Substitutions in a minibinder against a Knr4/Smi1-like domain-containing protein

The site on this Knr4/Smi1-like domain-containing protein posed a mixed chemical problem. Its helices presented leucines and a phenylalanine alongside acidic residues, while its strands and loops offered methionines, a proline and more carboxylates. An 88-residue minibinder had to cover greasy surface while accommodating the charges around it. All structures and binding effects described here were computed, not measured in a laboratory.

Target sequence: MEQTKQQIERFLKKIAQKFPTTEAPTTMTDIHLRVSQFSGDLMAFNDEGEEITRCVVEEWIENNDNNFNENITALLRAEALNLKDVIDGLGIMKPYSLVLEDEEGENIAELYVADDDTIIAGDELLPGLEEDLDEFLKKLLP

Starting binder sequence: SSKGRVVISAERSSPRGAVEVGDEVHIRARIYASPEEAERIARLIIRKAEKRAREVGFRQEILRVKLERRKSGVSIFSLIMRLEELEQ

Backbone model:
Amino acid sequence: MEQTKQQIERFLKKIAQKFPTTEAPTTMTDIHLRVSQFSGDLMAFNDEGEEITRCVVEEWIENNDNNFNENITALLRAEALNLKDVIDGLGIMKPYSLVLEDEEGENIAELYVADDDTIIAGDELLPGLEEDLDEFLKKLLP
Amino acid sequence: SSKGRVVISAERSSPRGAVEVGDEVHIRARIYASPEEAERIARLIIRKAEKRAREVGFRQEILRVKLERRKSGVSIFSLIMRLEELEQ
């Protein structure tokens, strides 16, 4: 478990090396994590399916635990929170998220969301949303 | 603290100042709503972006539209458009 946490933390820091912190990021993508219960691979991809980095988590190699997906989801969420400053600091335009997917790319779980409150719309979507969109677009297209 | 059903961001190929013909604009949103409401909001964003493009003197050319539903219940919307000259 401690070795596994260290392997995951190094993996997340490797993602950060690929997206170094910048004042005005222009990259727009989520980070898609995939895990192989057979090979023990932990992999990261962008929205276009391009591999960002990978590592091997030795504890996951041929892991037959019946609760494997639940356990790795909880662990990855916990490690993302432990490294929230690293993840919040990626050179990716907010909002973005870390998501867990199966090997075919189907969504399993949302692990972490990095956002900066660009627009807030309450339970009443309109008219408050339309006014917020108008304001946003005026700033975007002056 | 962040609170809302829509969180939106955007990038322009010409990141400061007045927009120019040929500028590409990427608008991305996280929409916390039912699938039906998310689709309506996505269409609203497209219409509002078109209206604003016209107000500043350009025609919207849509290059890409994507709306993806996640199991968490959030929808991820992406619009890439280019600002073109208005047709006379």
């Amino acid at each position: 478990m401690e070795q596994t946490k260290q392997q995951i933390e190094r993996f997340l820091k490797k993602i950060a090396q690929k997206f170094p912190t910048t004042e005005a990021p222009t990259t727009m993508t989520d980070i898609h994590l995939r895990v192989s219960q057979f090979s023990g691979d932990l992999m990261a991809f962008n929205d276009e399916g391009e591999e960002i980095t990978r590592c091997v988590v030795e504890e996951w190699i041929e892991n037959n635990d019946n609760n494997f997906n639940e356990n790795i989801t909880a662990l990855l969420r916990a490690e993302a929170l432990n490294l929230k400053d690293v993840i919040d600091g990626l050179g990716i335009m907010k909002p973005y998220s870390l998501v867990l997917e199966d090997e075919e790319g189907e969504n399993i779980a949302e692990l972490y969301v990095a956002d900066d409150d660009t627009i807030i719309a309450g339970d009443e979507l309109l008219p408050g949303l339309e006014e917020d969109l108008d304001e946003f677009l005026k700033k975007l297209l002056p | 603290s962040s609170k809302g059903r829509v969180v939106i961001s955007a990038e322009r190929s010409s990141p400061r100042g007045a927009v120019e013909v040929g500028d590409e604009v990427h608008i991305r949103a996280r929409i916390y709503a039912s699938p039906e409401e998310a689709e309506r909001i996505a269409r609203l964003i497209i219409r509002k972006a078109e209206k604003r493009a016209r107000e500043v003197g350009f025609r919207q050319e849509i290059l890409r539209v994507k709306l993806e539903r996640r199991k968490s219940g959030v929808s991820i919307f992406s619009l890439i458009m280019r600002l073109e000259e208005l047709e006379q």

Each design applied one or two substitutions, always in the binder, to the best design so far.

Together, p.Arg52Ile and p.Phe58Lys produced tighter predicted binding than the starting design, and both were carried forward. In the binder's helix, Arg52 had lain against target Leu137, Lys138 and Leu141 and hydrogen bonded to the Leu141 backbone. Isoleucine gave up that bond for an all-leucine patch of Leu137, Leu140 and Leu141. Binder position 58 had no steady contact before or after, and neither substitution could be credited alone.

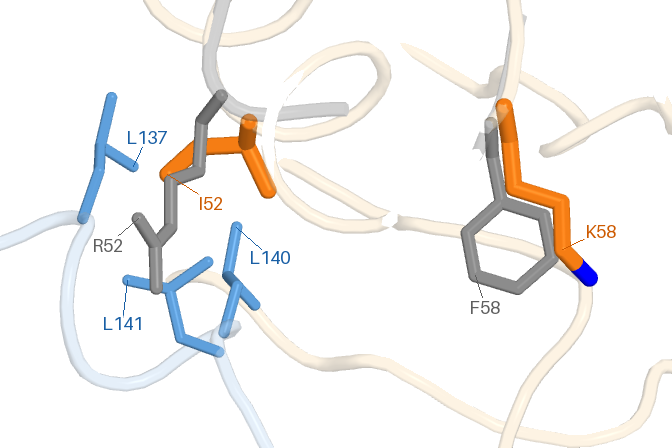
p.Arg52Ile and p.Phe58Lys near target Leu137, Leu140 and Leu141, with the old binder overlaid on the new pose (old side chains gray, new orange, target blue). The close-ups each come from a single predicted structure, whose polar contacts are dashed; the text follows the consensus of the predictions, so the two can differ.

Predicted affinity for the p.His26Lys variant went up, and it became the best design so far. This residue in the binder's second strand kept its hydrogen bond to the target Thr26 backbone but moved its packing from Thr26 and Met93 to Met28. The flexible lysine may have fitted this loop surface better than a ring did.

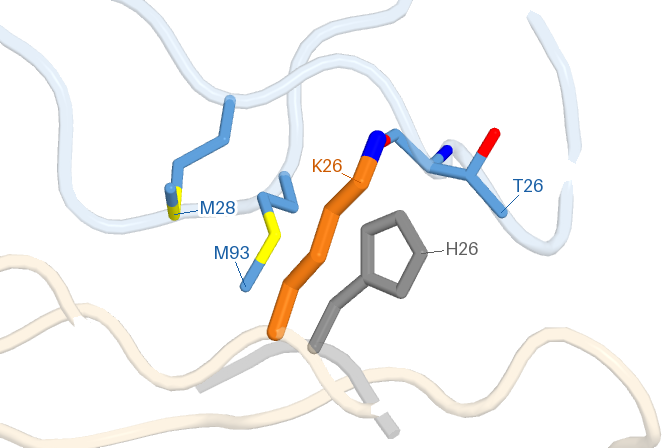
p.His26Lys with target Thr26, Met28 and Met93.

Between the p.Leu44Phe, p.Lys71His variant and the best design so far, the latter was the better predicted binder. Phe44 added target Leu126 and Leu129 to the helix contacts with Glu130 and Leu133, and binder loop residue 71 still hydrogen bonded to target Asn107. However, binder Ala10 and Val25 lost target Leu140, so the bulkier ring may have displaced packing elsewhere.

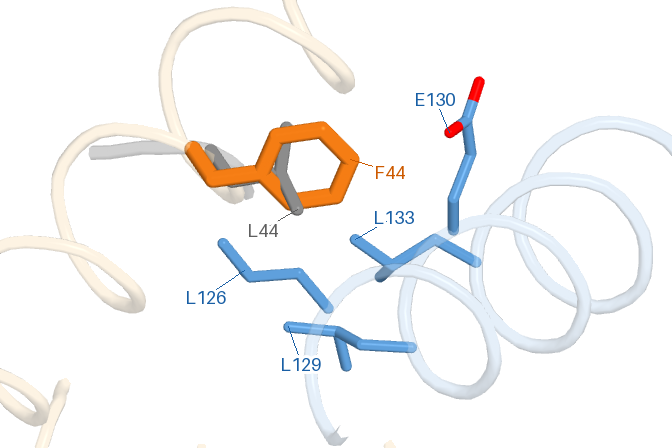
p.Leu44Phe with target Leu126, Leu129, Glu130 and Leu133.

Setting p.Arg28Met against the best design so far gave the existing design a large predicted advantage. From the binder's second strand, Arg28 had rested on target Met28 and Thr29 and formed salt bridges with Asp30 and Asp47. Methionine offered length without charge, and no reliable complex emerged, suggesting that this acidic pair needed a positive partner.

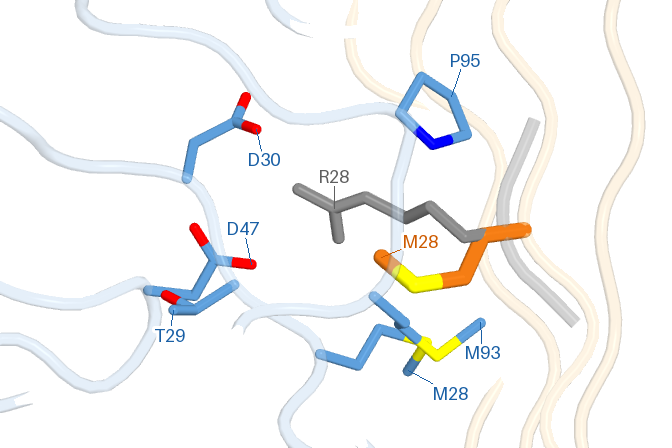
p.Arg28Met overlaid on the earlier pose, with target Met28, Asp30 and Asp47.

Carrying p.Glu11Phe and p.Arg70Glu, the modelled complex appeared far less stable, and the binder could not be placed with confidence. Binder Glu11 had touched target Met93, and Arg70, in the third strand, had paired with target Asp30. Putting a carboxylate near Asp30 was plausibly repulsive, though the phenylalanine could also have contributed.

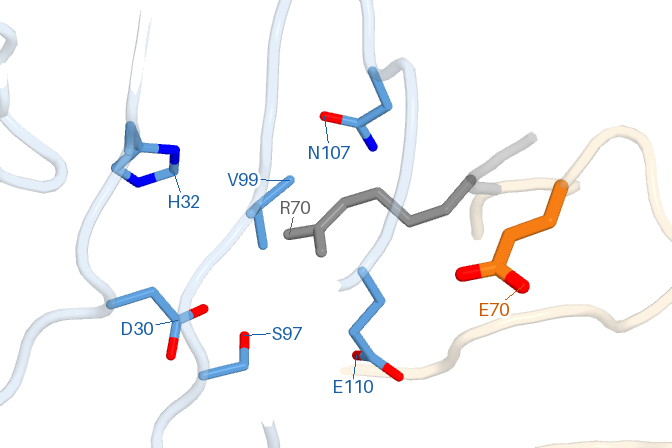
p.Arg70Glu with target Asp30, Asn107 and Glu110.

With p.Val74Ile in place, the binder was predicted to hold the target much more loosely. Both side chains, in the fourth strand, only grazed target Glu110. Binder Lys3, Val7 and Lys26 lost contacts with target Asp123, Pro95 and Met28, respectively, but nothing local explained so large a cost for one added carbon.

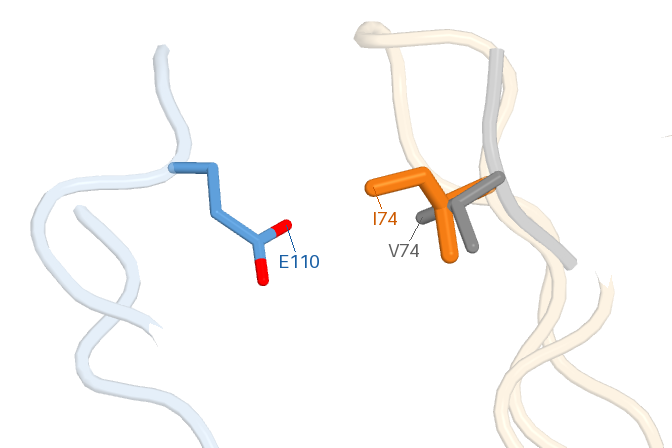
p.Val74Ile with target Glu110.

At the same position, p.Val74Arg produced far looser predicted binding than the best design so far. Although target Glu110 was nearby to receive a positive charge, no dependable pose was found. Both replacements were larger than valine, which hinted at limited room.

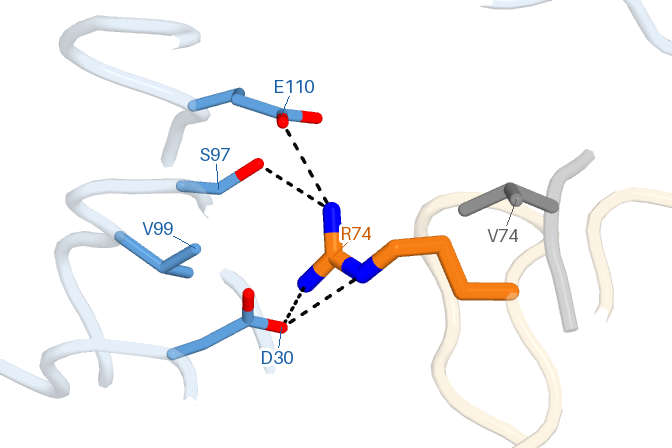
p.Val74Arg with target Asp30, Ser97, Val99 and Glu110.

Predicted affinity for the p.Val25Asn variant dropped sharply. Valine, in the binder's second strand, had packed against target Leu140. Asparagine shifted to Leu141, and binder Arg12 lost both its packing and its hydrogen bond with Leu140. A polar amide was probably a poor match for these leucines.

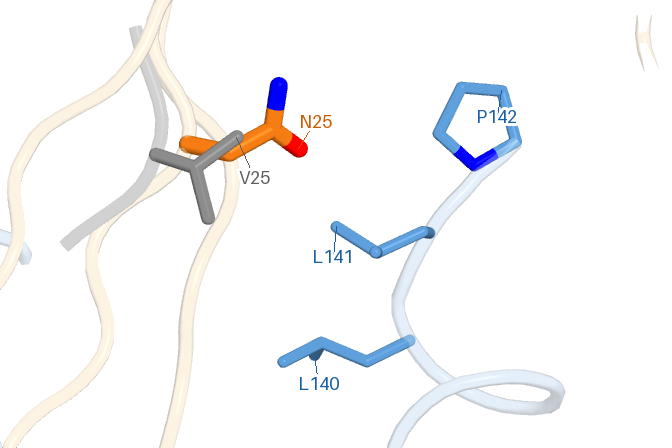
p.Val25Asn with target Leu140, Leu141 and Pro142.

Of the p.Ala49Leu variant and the best design so far, neither was clearly the better predicted binder, so alanine stayed. Both helix residues touched target Leu137. New contacts from binder Lys48 and Leu83 came with losses at Arg12, Val25 and Ser78, so the extra bulk seemed merely to redistribute packing.

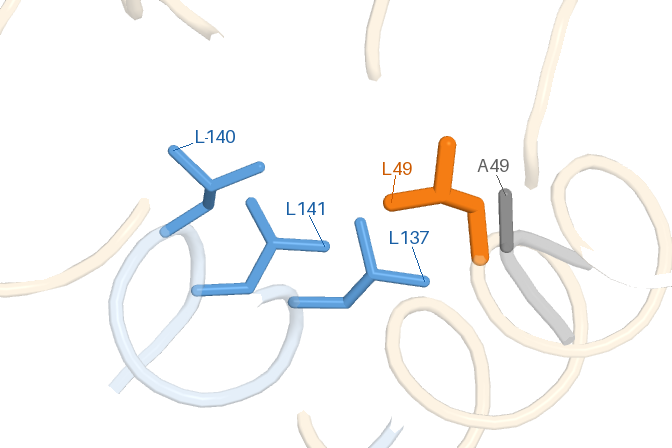
p.Ala49Leu with target Leu137, Leu140 and Leu141.

For p.Arg64His with p.Met81Asn, the predicted advantage lay heavily with the best design so far. Binder Arg64, in the third strand, had formed a salt bridge with target Glu48, and Met81, in the fourth, had leaned on target Leu141. With a charged and a hydrophobic partner replaced at once, the variant had no trustworthy pose.

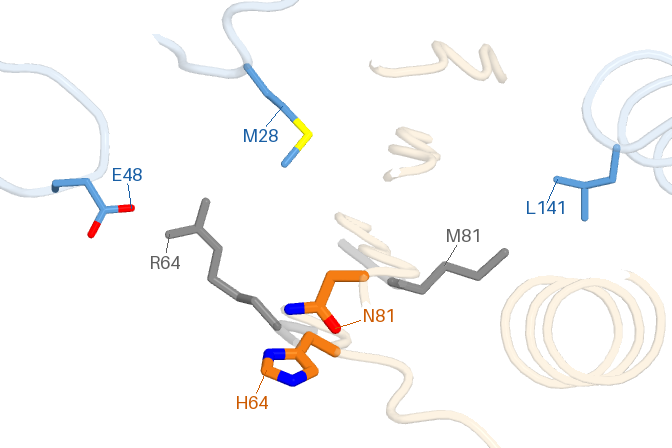
p.Arg64His and p.Met81Asn overlaid on the earlier pose, with target Met28, Glu48 and Leu141.

With p.Arg30Tyr and p.Lys48Arg, the computed complex appeared less stable. Tyr30, in the binder's second strand, kept target Pro95 and Val113, reached Tyr96, and hydrogen bonded to target Asp30 and Ser97, but the salt bridge to Glu110 was gone. Binder Arg48 preserved lysine's bridges to target Glu130 and Asp134. The lost ion pair was a possible cause, though neither change was tested alone.

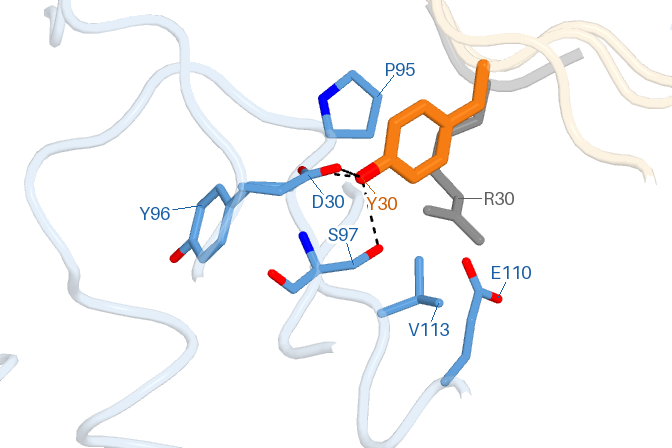
p.Arg30Tyr with target Asp30, Pro95, Ser97 and Glu110.

Once p.Ala10Gly and p.Ile52Arg were introduced, the binder was expected to bind more tightly, and this became the best design so far. Gly10, in the first strand, only brushed target Phe136 and Leu140, where alanine had packed, while binder Ile27 gained Phe136. Arg52 recovered its hydrogen bond to the backbone of target Leu141, and binder Arg30 gained one to target Ser97. Position 52 had now improved in both directions, each time with a second substitution, so its own preference remained unresolved.

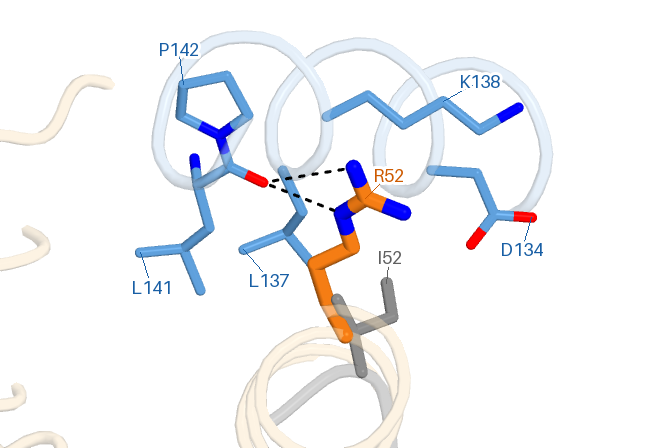
p.Ile52Arg with target Leu137, Lys138 and Leu141.

Compared with this new best design, p.Arg70Asn produced much weaker predicted binding. Asparagine touched target Asn107 and hydrogen bonded to Glu110, but the salt bridge to target Asp30 disappeared, as did binder Arg30's bond to target Ser97. A short neutral amide apparently could not replace arginine's reach and charge.

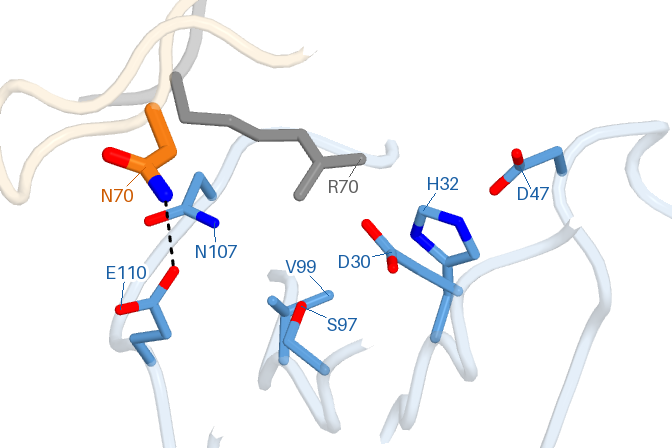
p.Arg70Asn with target Asp30, Asn107 and Glu110.

Predicted affinity for the p.Leu44His, p.Arg70Gln variant fell steeply. His44 exchanged packing on target Leu129, Glu130 and Leu133 for a hydrogen bond to Glu130, and Gln70 only skimmed target Asp30 and its neighbours. Either the lost hydrophobic cover or the lost salt bridge could have been costly.

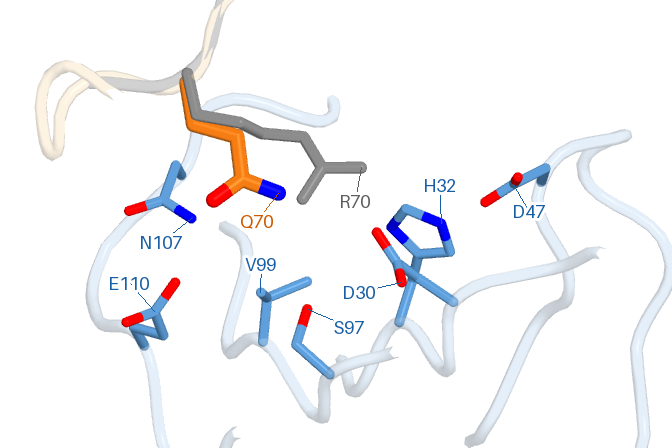
p.Arg70Gln with target Asp30, Ser97, Asn107 and Glu110.

Between the p.Arg52Tyr, p.Ile76Met variant and the best design so far, the latter was by far the stronger predicted binder. Tyr52 retained target Lys138 and Leu141 but lost Leu137 and the backbone hydrogen bond. Met76, in the fourth strand, stayed at the fringe of target Asp30 and also grazed Pro95. The two effects could not be separated.

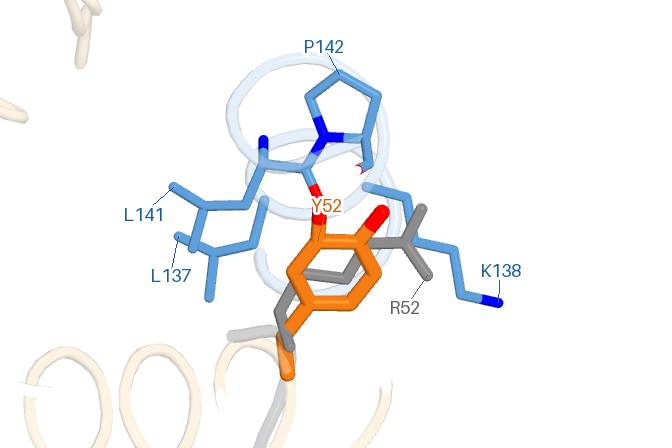
p.Arg52Tyr with target Leu137, Lys138 and Leu141.

Weighing p.Ile76Leu against the best design so far gave a wide predicted margin to the existing design. Both isomers scarcely touched target Asp30, yet binder Val6 lost its backbone pairing with target Ile120, and binder Ser78 left target Met28. Isoleucine's beta-branching may have supported the binder's sheet, something methionine would also have lacked.

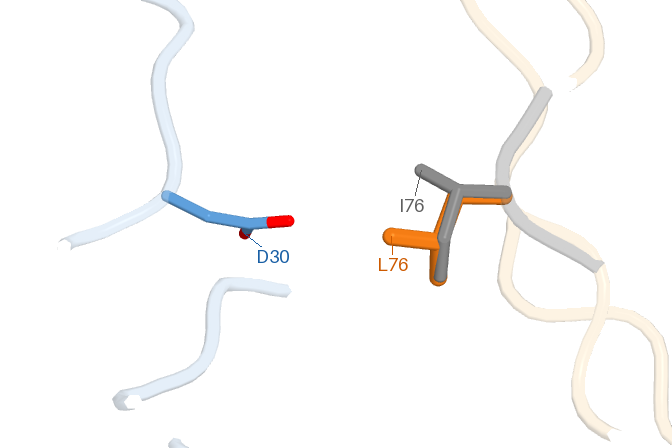
p.Ile76Leu with target Asp30.

Carrying p.Lys3Glu and p.Arg70Asp, the modelled complex appeared much less stable. Binder loop residue Lys3 had touched target Asp123, and Arg70 had bridged to target Asp30. Neither acidic replacement held a steady contact, and binder Arg64 lost target Glu48, consistent with repulsion from an acidic surface.

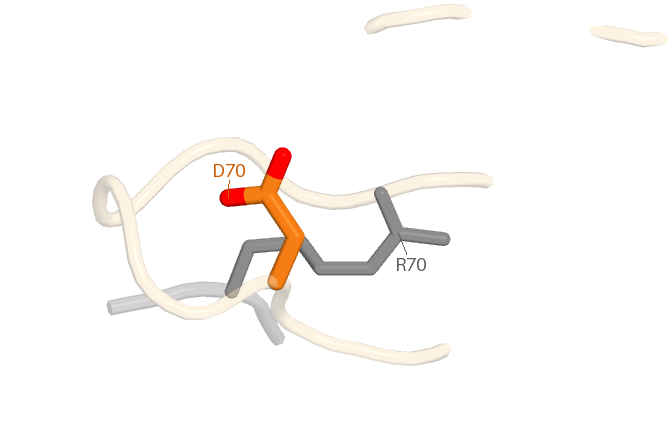
p.Arg70Asp, with the old binder overlaid on the new pose and no target residue close enough to draw.

With p.Ala53Lys in its helix, the binder was predicted to bind more loosely. Lysine packed against target Leu141, which alanine had hardly reached, and no other contacts changed. The contacts did not explain the decline, although a charge beside leucine may have been unfavorable.

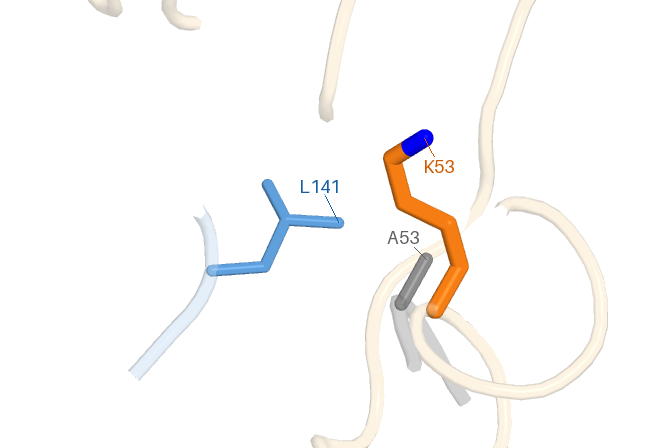
p.Ala53Lys with target Leu141.

On its own, p.Arg64His produced looser predicted binding than the best design so far. The salt bridge to target Glu48 vanished, and the shorter, mostly neutral histidine found no lasting partner. The loss was milder than when it accompanied p.Met81Asn, suggesting that the asparagine had added harm, although the parent designs differed.

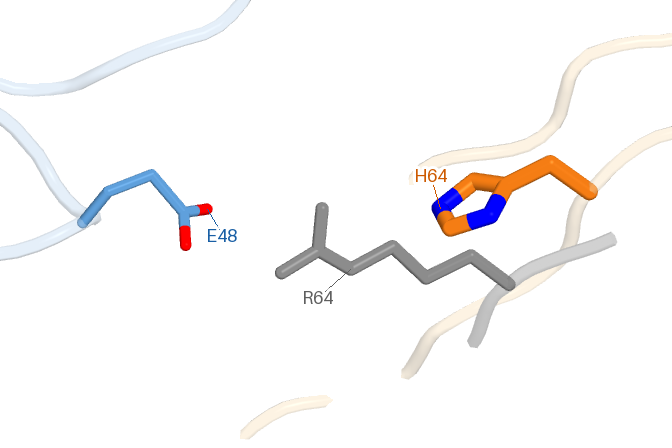
p.Arg64His with target Glu48.

The best design overall was the one made by p.Ala10Gly and p.Ile52Arg. With position 52 restored, it differed from the start by p.Ala10Gly, p.His26Lys and p.Phe58Lys. It was predicted to bind far better than the start, with a confidently modelled interface.

Final binder sequence: SSKGRVVISGERSSPRGAVEVGDEVKIRARIYASPEEAERIARLIIRKAEKRAREVGKRQEILRVKLERRKSGVSIFSLIMRLEELEQ

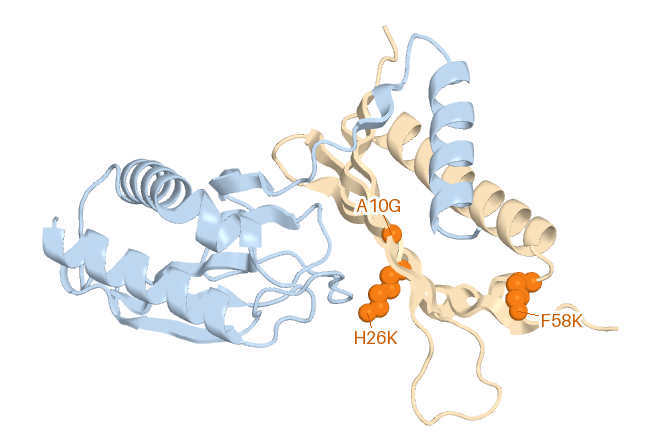
The final complex, with the target pale blue, the binder pale orange and side chains that differ from the start as orange spheres.

The predictions favored long, positive side chains facing the target's carboxylates. Single substitutions supported binder Arg28 against target Asp30 and Asp47, Arg70 against Asp30, and Arg64 against Glu48. Binder Arg30 and Lys48 also paired with target Glu110 and with Glu130 and Asp134, respectively, though neither was tested alone. Lysine was preferred to histidine at binder position 26, beside target Met28.

The target's helical patch, from Leu129 to Leu141, was covered by aliphatic binder residues Ile8, Val25, Ile27, Ile41, Leu44 and Ile45, with Arg52 bonding to the backbone at its end. The binder's first strand paired its backbone with target Ile120 and Gly122. The predictions argued against neutral or acidic replacements for the salt-bridging arginines, a polar amide at binder position 25, lysine at 53, and enlarging Val74 or reshaping Ile76, even though those two hardly touched the target.